# Editing a minibinder against a Sel1 repeat protein

The binder covers a largely helical surface on a Sel1 domain and tetratricopeptide repeat-containing protein from Psychromonas. Leucines and a methionine form a hydrophobic patch there, bordered by polar and charged side chains.

Target sequence: MNKPIFFVLLCLCISFAESGEQVKIDTLSAEYGDAASQHNLGVMYMMGNGIPQSYPLALKWFSKAAKQGLASAQVNLGSMYKESLGVTQNNAEAFIWYQKAALQGHAAGQNNLALMYMLGLGVTPNPIEASRWWLKAAQQGHVSAQLSLGTLYELGLGVPKNSDEAIKWWRKAAMQGDSSAKKQLSSVGGVTK

Starting binder, 85 residues: MKKKKSKKFKKLIKEIEKEIKEKGKISDPKEIVLKLIEAFREVAKGDSSKEPEEFAKFVKKNKDKFSKEVRRAIRAFLSIFNVDL

Predicted structure:
């Protein structure tokens, strides 16, 4: 004989306590060393969602999760260094953390690393490396990377100039609603013009 | 208190104005993007400067001095800073 009442009561208890209890659960799990909970707590402090906003505490929890190798936390930590959120601005640190996330295949990490290479932030400027990392992020559907890669092909920066390739990547970004990609496509005509 | 523009931003504007005076128009999109990369490295290093927005205004005011291809390249570059041309 099945005991479906137990499952129903468990689901109701979880649902009923979610908002207040989720903050407590994430805090306890984060203190216990759970990287996903540390990242979630860092996001809560970053946004002031369910707890008062604090960049220093967001930095603390993102640092703990990033050191455990969580790629999303490595991206967020790199962004805090780049934007001087709770820490003195440091592009060399941002580059290192974005690189760690990018090497794990994290699309936002790859996009941010490509930008660091393009602009020479924490690294010597290198459009070839920028194009390689934007390609990886663009292949994962990262919209900003698709836009940027298309622009690199149109201008021949880090890759040989190729307007057909530029249009291909801009179409992918435009299909995801990117207004800049739509404007670029309008400007070039997009077909046998 | 007025925000001061960087020496690199002032140099960029001077170079653009000189080229407009000498050639009438800015027509090489790759050349202008390379100048923008150099001029805005300090802004991209976490500087909260409004220089990308100021440049967008400059381009809008001087639209006829920038070829369509150059304006397209500037628009793509400025999107890195979330600035709309």
């Amino acid at each position: 004989m099945n005991k479906p009442i137990f499952f129903v009561l468990l689901c109701l208890c979880i649902s009923f306590a979610e908002s207040g209890e989720q903050v407590k659960i994430d805090t306890l799990s984060a203190e216990y060393g759970d990287a996903a909970s540390q990242h979630n707590l860092g996001v809560m402090y970053m946004m002031g969602n369910g707890i008062p906003q604090s960049y220093p505490l967001a930095l603390k929890w993102f640092s703990k999760a990033a050191k455990q190798g969580l790629a999303s936390a490595q991206v967020n930590l790199g962004s805090m260094y780049k934007e001087s959120l709770g820490v003195t601005q440091n592009n060399a640190e941002a580059f290192i953390w974005y690189q760690k996330a990018a090497l794990q295949g994290h699309a936002a990490g790859q996009n941010n690393l490509a930008l660091m290479y393009m602009l020479g932030l924490g690294v010597t400027p290198n459009p070839i490396e920028a194009s390689r990392w934007w390609l990886k992020a663009a292949q994962q559907g990262h919209v900003s990377a698709q836009l940027s890669l298309g622009t690199l092909y149109e201008l021949g920066l880090g890759v040989p100039k190729n307007s057909d390739e530029a249009i291909k990547w801009w179409r992918k970004a435009a299909m995801q609603g990117d207004s800049s990609a739509k404007k670029q496509l309008s400007s070039v005509g997009g077909v046998t013009k | 208190m007025k925000k001061k523009k960087s020496k690199k931003f002032k140099k960029l504007i001077k170079e653009i104005e000189k080229e407009i005076k000498e050639k009438g128009k800015i027509s090489d999109p790759k050349e202008i993007v390379l100048k923008l990369i150099e001029a805005f490295r300090e802004v991209a290093k976490g500087d909260s400067s409004k220089e990308p927005e100021e440049f967008a205004k400059f381009v809008k005011k001087n639209k006829d001095k920038f070829s369509k291809e150059v304006r397209r390249a500037i628009r793509a570059f400025l999107s890195i800073f979330n600035v709309d041309l």

Binder helices 2 and 4 share the patch around target Leu115, Met118, Leu119, Leu155 and Leu157. The loop after helix 2 reaches target Gln89, while helix 4 and the binder's tail meet target Glu154, Lys183 and Gln184.

Every structure and binding effect described here is computed, not measured. Each variant carries edits to the binder and is compared with the parent, the best design so far.

## 1. Lys45→Arg

Lys45→Arg is predicted to destabilize the complex greatly. In the parent, this loop lysine rests against target Leu121 and hydrogen-bonds through its backbone to target Gln89. The variant has no reliable pose. Arginine keeps both charge and backbone, so the contacts offer little explanation, though its bulkier tip may fit poorly.

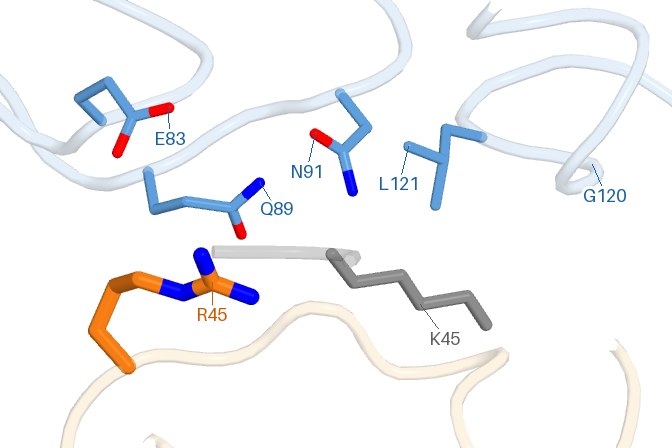
Lys45→Arg overlaid on the parent's pose near target Gln89 and Leu121, with the old side chain gray, the new one orange and target residues blue. In every panel, a dashed line is a polar contact in that particular model; some don't hold up in repeat predictions, and the text doesn't count them.

## 2. Arg75→Asp

With Arg75→Asp in helix 4, predicted affinity decreases. Arginine lies against target Lys183. Aspartate keeps that contact, adds a salt bridge to the lysine and hydrogen-bonds to target Gln184. These apparent gains do not explain the result, but they show that complementary charges need not improve a design.

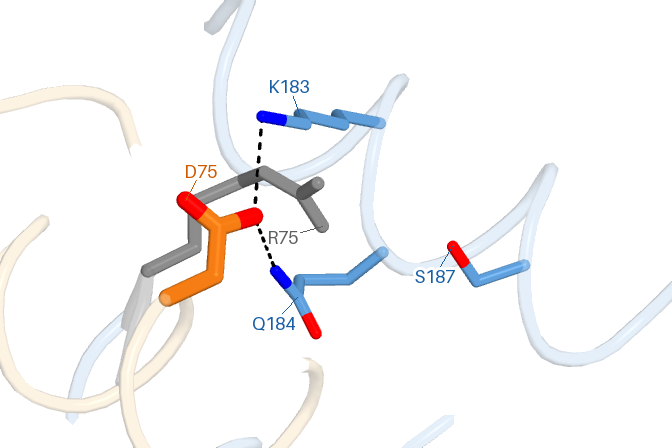
Arg75→Asp beside target Lys183, Gln184 and Ser187.

## 3. Phe77→Tyr

Phe77→Tyr ranks far worse. The helix 4 phenylalanine sits against target Leu119, whereas the tyrosine variant cannot be placed with confidence. The added hydroxyl may be hard to accommodate in hydrophobic surroundings, where it could lose water without finding a partner.

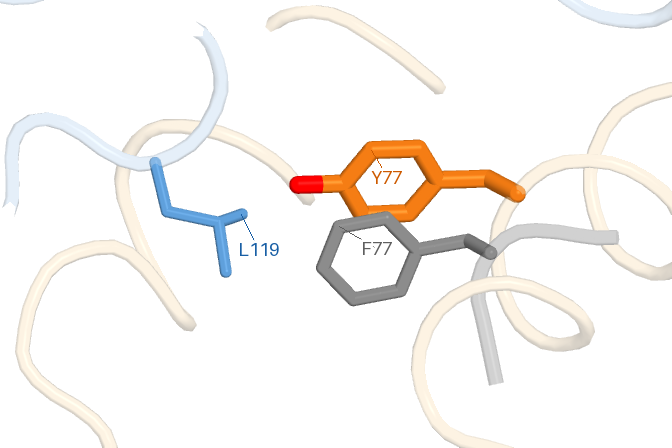
Phe77→Tyr beside target Leu119.

## 4. Pro29→Leu, Lys30→Leu, Arg72→Gln, Arg75→Gln

Together, Pro29→Leu, Lys30→Leu, Arg72→Gln and Arg75→Gln have a strongly negative predicted effect. In the parent's helix 2, Pro29 touches target Leu155, and Lys30 hydrogen-bonds to the backbone of target Gly156. In helix 4, Arg72 forms a salt bridge with target Glu154, and Arg75 meets target Lys183. Leucine cannot make the lysine's hydrogen bond, nor glutamine the salt bridge, but with four edits and no dependable pose, the cause stays open.

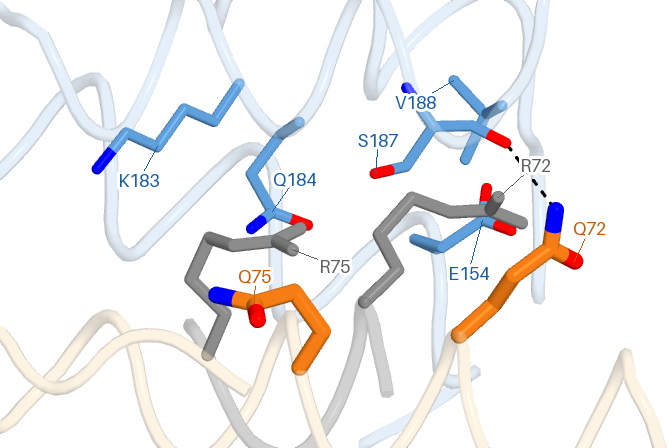
Arg72→Gln and Arg75→Gln near target Glu154, Lys183, Gln184 and Ser187.

## 5. Pro29→Leu

On its own, Pro29→Leu ranks worse. Proline contacts target Leu155, and replacing it is enough to make the pose uncertain. Leucine is also hydrophobic, so what matters may be proline's compact, rigid ring near the start of helix 2. The drop is smaller than in variant 4, suggesting that the other edits there add a cost.

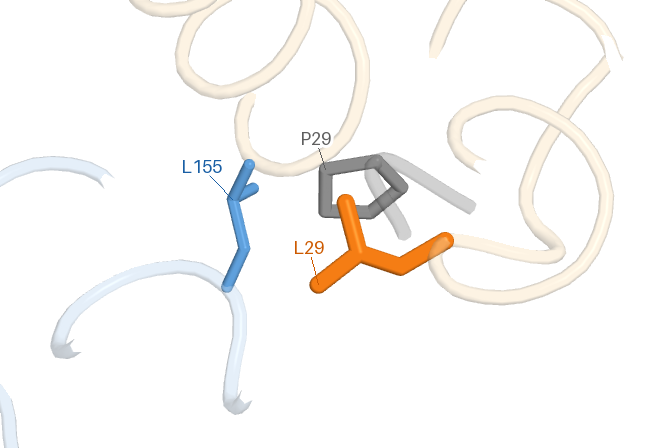
Pro29→Leu beside target Leu155.

## 6. Val33→Ala, Lys45→Tyr, Arg72→Asn, Phe81→Leu

Predicted affinity decreases with Val33→Ala, Lys45→Tyr, Arg72→Asn and Phe81→Leu. Alanine only grazes target Leu155, which valine packs against, and asparagine loses the arginine's salt bridge and hydrogen bonds. Tyr45 lies against target Lys82 and Gln89 but gives up the backbone hydrogen bond. Leu81 makes firmer contact with target Leu119. The losses plausibly outweigh the gains, although no edit is isolated.

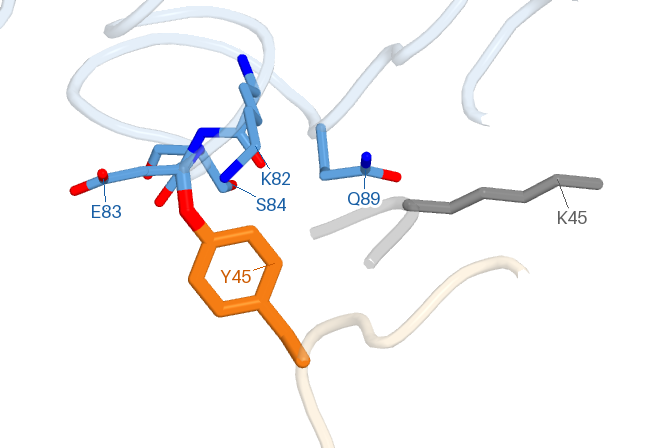
Lys45→Tyr near target Lys82, Glu83, Ser84 and Gln89, with the parent overlaid on the new pose.

## 7. Leu34→Ile, Arg41→Leu, Lys45→Ile, Arg72→Ser

The combination of Leu34→Ile, Arg41→Leu, Lys45→Ile and Arg72→Ser ranks far worse. In the parent's helix 2, Leu34 meets target Leu157, and Arg41 hydrogen-bonds to the backbone of target Leu119 and Gly120. Leucine cannot supply those bonds, and serine cannot replace the salt bridge of Arg72. Either loss might contribute, but no trustworthy pose emerges to show it.

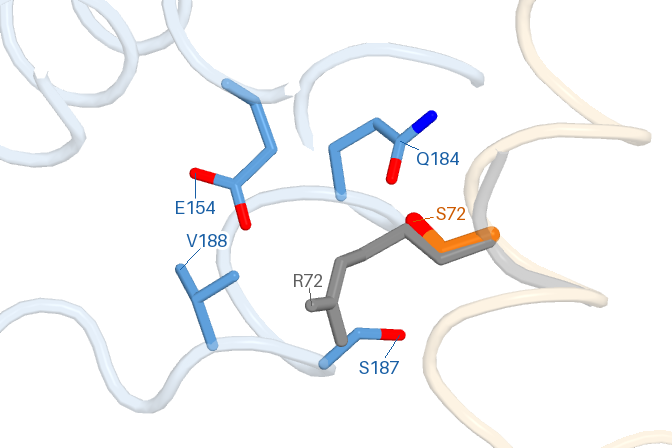
Arg72→Ser overlaid on the parent's pose near target Glu154, Gln184, Ser187 and Val188.

## 8. Val33→Trp, Arg72→Lys, Ala73→Gln, Arg75→Leu

Val33→Trp, Arg72→Lys, Ala73→Gln and Arg75→Leu are predicted to destabilize the complex severely. Binder Val33 and, more loosely, Ala73 both face target Leu155, so larger side chains could crowd it. Lysine keeps the charge at 72 with fewer hydrogen-bond donors, while leucine removes the charge at 75. The variant's placement is too uncertain to separate these effects.

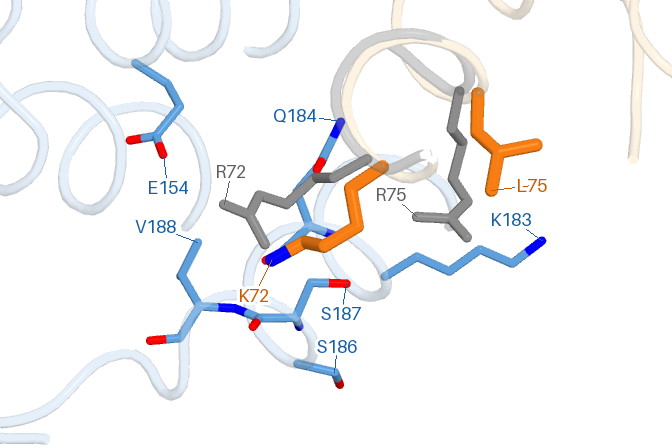
Arg72→Lys and Arg75→Leu overlaid on the parent's pose near target Glu154, Lys183, Gln184 and Ser187.

## 9. Gly46→Leu, Lys68→Arg, Ser79→Ala, Phe81→Leu

With Gly46→Leu, Lys68→Arg, Ser79→Ala and Phe81→Leu, predicted affinity increases. All four positions only brush the target, before and after. Elsewhere, binder Ile80 trades target Leu115 for Trp134 and Ser148, and binder Ile37 loses target Leu119. Alanine favors a helix more than serine does and may steady helix 4, but the contacts single out no cause. This variant becomes the parent.

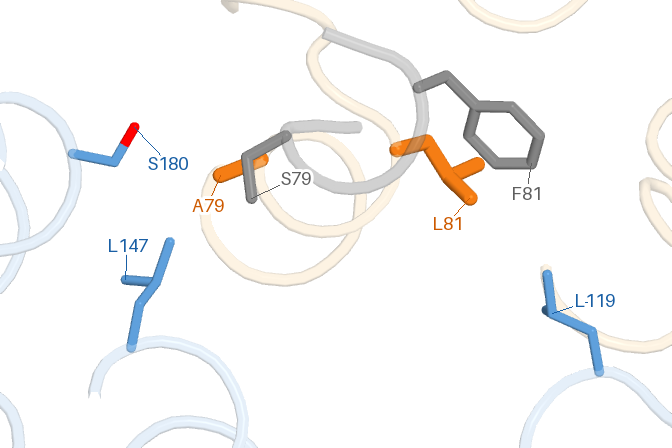
Ser79→Ala and Phe81→Leu near target Leu119, Leu147 and Ser180.

## 10. Leu34→Val, Arg41→Ile, Asp47→Met, Ala79→Val

The predicted effect of Leu34→Val, Arg41→Ile, Asp47→Met and Ala79→Val is strongly negative, and the pose becomes unreliable. Methionine removes a like-charge pairing with target Glu83, but isoleucine cannot keep the hydrogen bond from binder Arg41 to the backbone of target Leu119. The edits also put three β-branched side chains into helices, which may weaken the fold.

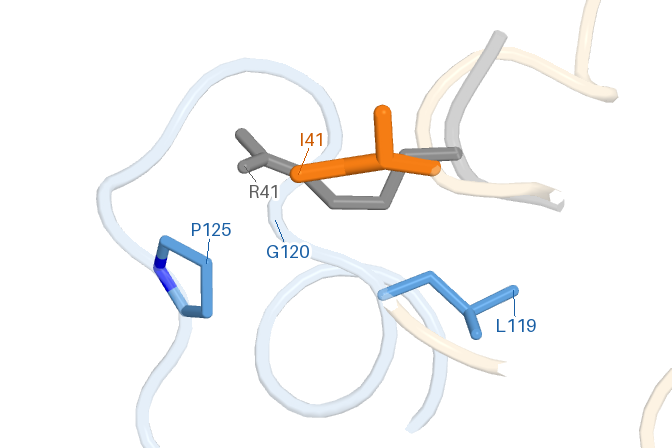
Arg41→Ile near target Leu119, Gly120 and Pro125.

## 11. Leu46→Phe, Leu81→Tyr, Asp84→Asn

Leu46→Phe, Leu81→Tyr and Asp84→Asn together rank far worse. Neither aromatic ring makes more than a glancing contact. In the binder's tail, neutral asparagine still touches target Lys183 but loses the aspartate's salt bridge. Binder Ile80 also lets go of target Trp134 and Thr151. Both losses are plausible contributors.

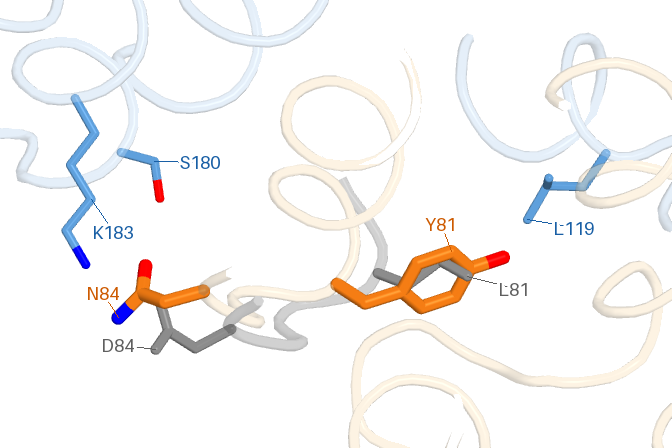
Asp84→Asn and Leu81→Tyr near target Leu119, Ser180 and Lys183.

## 12. Ser6→Gly

Ser6→Gly is predicted to stabilize the complex. Neither residue at this loop position holds a steady contact with the target, yet the pose shifts. Binder Ile37 regains target Leu119, while binder Asp47 meets target Ile5 and forms a backbone hydrogen bond with target Glu83. The effect appears indirect, perhaps arising from glycine's backbone freedom. The edit is carried into the new parent.

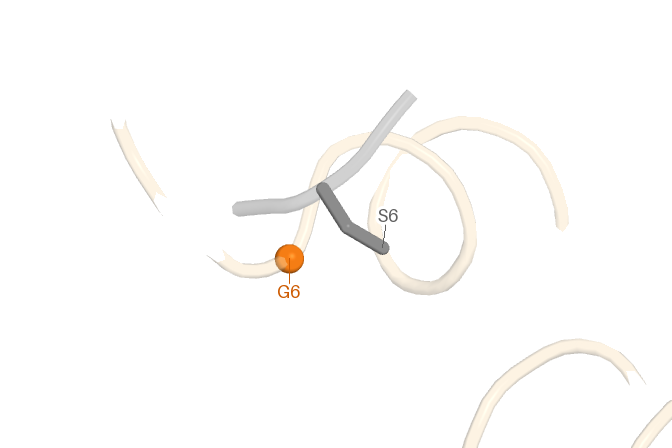
Ser6→Gly, with no target residue close enough to be drawn.

## 13. Ala44→Val, Arg72→Met, Phe77→Leu, Ile80→Val

Predicted affinity decreases sharply with Ala44→Val, Arg72→Met, Phe77→Leu and Ile80→Val. In this parent, Ala44 makes a backbone hydrogen bond to target Gln89, and Arg72 simply rests on target Ser187. Phe77 covers target Leu119, while Ile80 sits among target Trp134, Ser148 and Thr151. Shrinking these last two side chains could leave gaps, though there is no reliable pose to check.

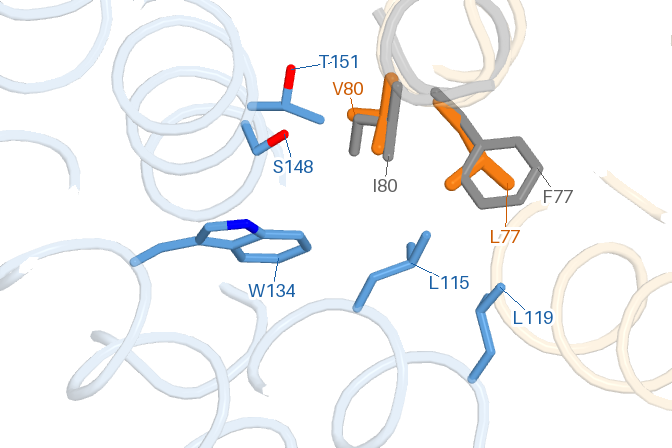
Ile80→Val and Phe77→Leu near target Leu119, Trp134, Ser148 and Thr151.

## 14. Leu46→Ala, Ala76→Val, Ala79→Phe, Ile80→Met

The variant carrying Leu46→Ala, Ala76→Val, Ala79→Phe and Ile80→Met ranks far worse. Alanine loses the leucine's packing against target Ile5 and Phe6. The larger Val76 and Phe79 find no new partners, and Met80 exchanges target Thr151 for Leu115. The pose shifts, adding some packing but breaking the salt bridge from binder Asp84 to target Lys183. Extra bulk on helix 4 may be displacing the binder.

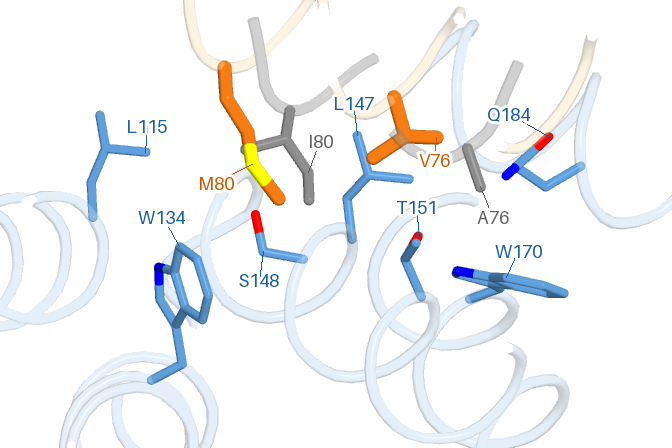
Ile80→Met and Ala76→Val near target Leu115, Trp134, Ser148, Thr151 and Gln184.

## 15. Leu12→Asp, Pro52→Tyr, Ile80→Met

Leu12→Asp, Pro52→Tyr and Ile80→Met have a negative predicted effect. Methionine keeps the isoleucine's partners, and the other two positions make no lasting target contact. Binder Asp47, however, loses its hold on target Ile5 and Glu83. A charge in helix 1 or the loss of proline from helix 3 might disturb the binder's own structure.

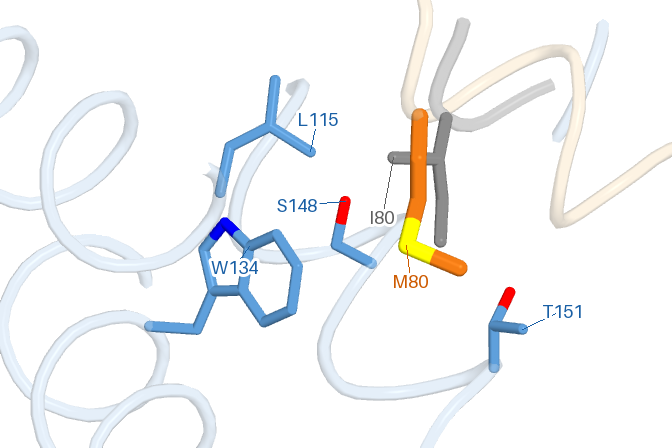
Ile80→Met near target Leu115, Trp134, Ser148 and Thr151.

## 16. Ala76→Gln, Phe77→Tyr, Ile80→Tyr, Asn82→Asp

Ala76→Gln, Phe77→Tyr, Ile80→Tyr and Asn82→Asp are predicted to destabilize the complex greatly, leaving no convincing pose. The parent's Ala76 and Ile80 both fit against target Thr151, where larger polar replacements may lack room. Asn82 only skims the target's N-terminus. Phe77→Tyr is already costly alone in variant 3 and could account for much of the drop.

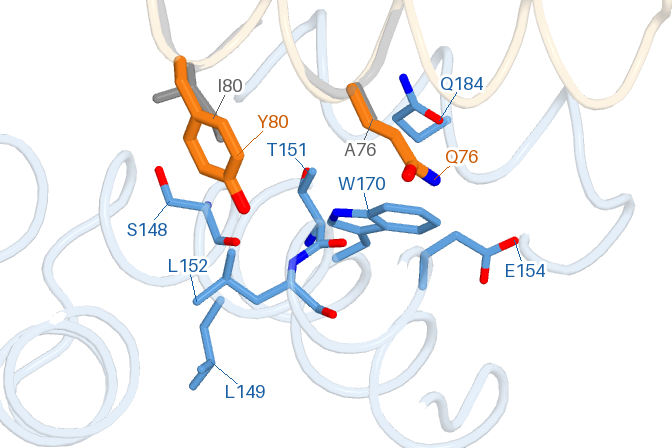
Ile80→Tyr and Ala76→Gln overlaid on the parent's pose near target Ser148, Thr151, Trp170 and Gln184.

## 17. Val43→Leu, Leu81→Phe, Val83→Ile

Val43→Leu, Leu81→Phe and Val83→Ile together rank better. Leu81 makes only faint contact, whereas the restored phenylalanine packs against target Leu115 and Leu119. Binder Phe40 also reaches that Leu119 as Phe77 leaves it, and binder Ala76 gains a backbone hydrogen bond to target Thr151. Fuller coverage of the patch is a plausible explanation, although Leu43 and Ile83, which have no steady target contact, could help indirectly. All three edits pass into the new parent.

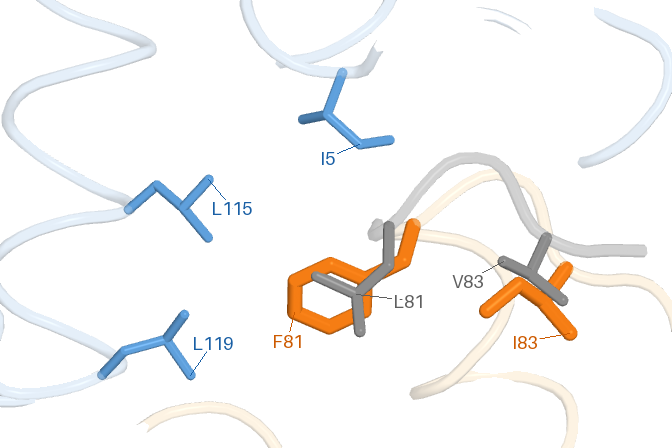
Leu81→Phe and Val83→Ile near target Ile5, Leu115 and Leu119.

## 18. Ile37→Val, Phe40→His, Arg41→Lys, Glu53→Asn

With Ile37→Val, Phe40→His, Arg41→Lys and Glu53→Asn, predicted affinity decreases steeply. The parent's Ile37, Phe40 and Arg41 all press on target Leu119 from helix 2, while Glu53 is peripheral. Smaller or more polar side chains probably loosen this cluster, but the variant lacks a dependable pose and no edit is isolated.

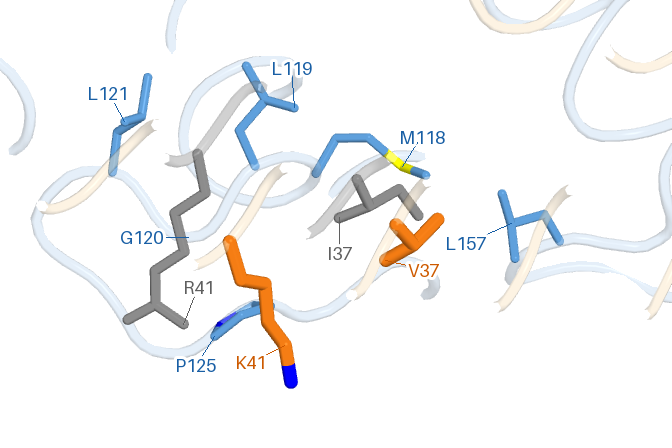
Arg41→Lys and Ile37→Val overlaid on the parent's pose near target Met118, Leu119, Gly120 and Leu121.

## The resulting design

Variant 17 is the best overall. It ranks far better than the start, and its interface is predicted with confidence. It carries Ser6→Gly, Val43→Leu, Gly46→Leu, Lys68→Arg, Ser79→Ala and Val83→Ile, with position 81 back at phenylalanine.

Final sequence: MKKKKGKKFKKLIKEIEKEIKEKGKISDPKEIVLKLIEAFRELAKLDSSKEPEEFAKFVKKNKDKFSREVRRAIRAFLAIFNIDL

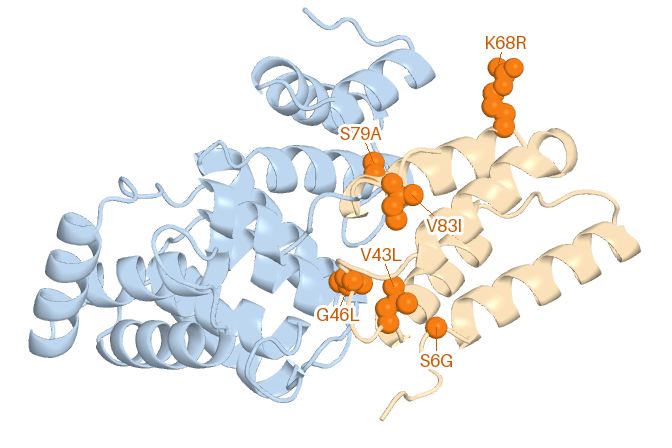
The final complex, with the target pale blue, the binder pale orange and side chains that differ from the start as orange spheres.

## What this target wants from a binder

The predictions favor close packing on the target's leucine patch. Binder Ile37, Phe40, Phe81 and the long side chain of Arg41 surround target Leu119, while hydrophobic Val33 and Phe77 cover target Leu155. Along helix 4, they favor small alanines at 76 and 79 and isoleucine at 80, facing target Leu147, Ser148 and Thr151.

At the edges, the favored design pairs acidic binder Asp84 with target Lys183 and rests binder Arg75 on target Gln184. Binder Ala44 and Leu46 make backbone hydrogen bonds to target Gln89 and Glu83, and the leucine also packs against target Phe6.

Single edits argue against arginine at binder position 45, aspartate at 75, tyrosine at 77 and leucine at 29, and in favor of glycine at 6, away from the interface. Combined edits suggest, less firmly, that it is best to keep Arg41 and Arg72, and to avoid adding bulk at 76 and 79 or thinning the packing around target Leu119.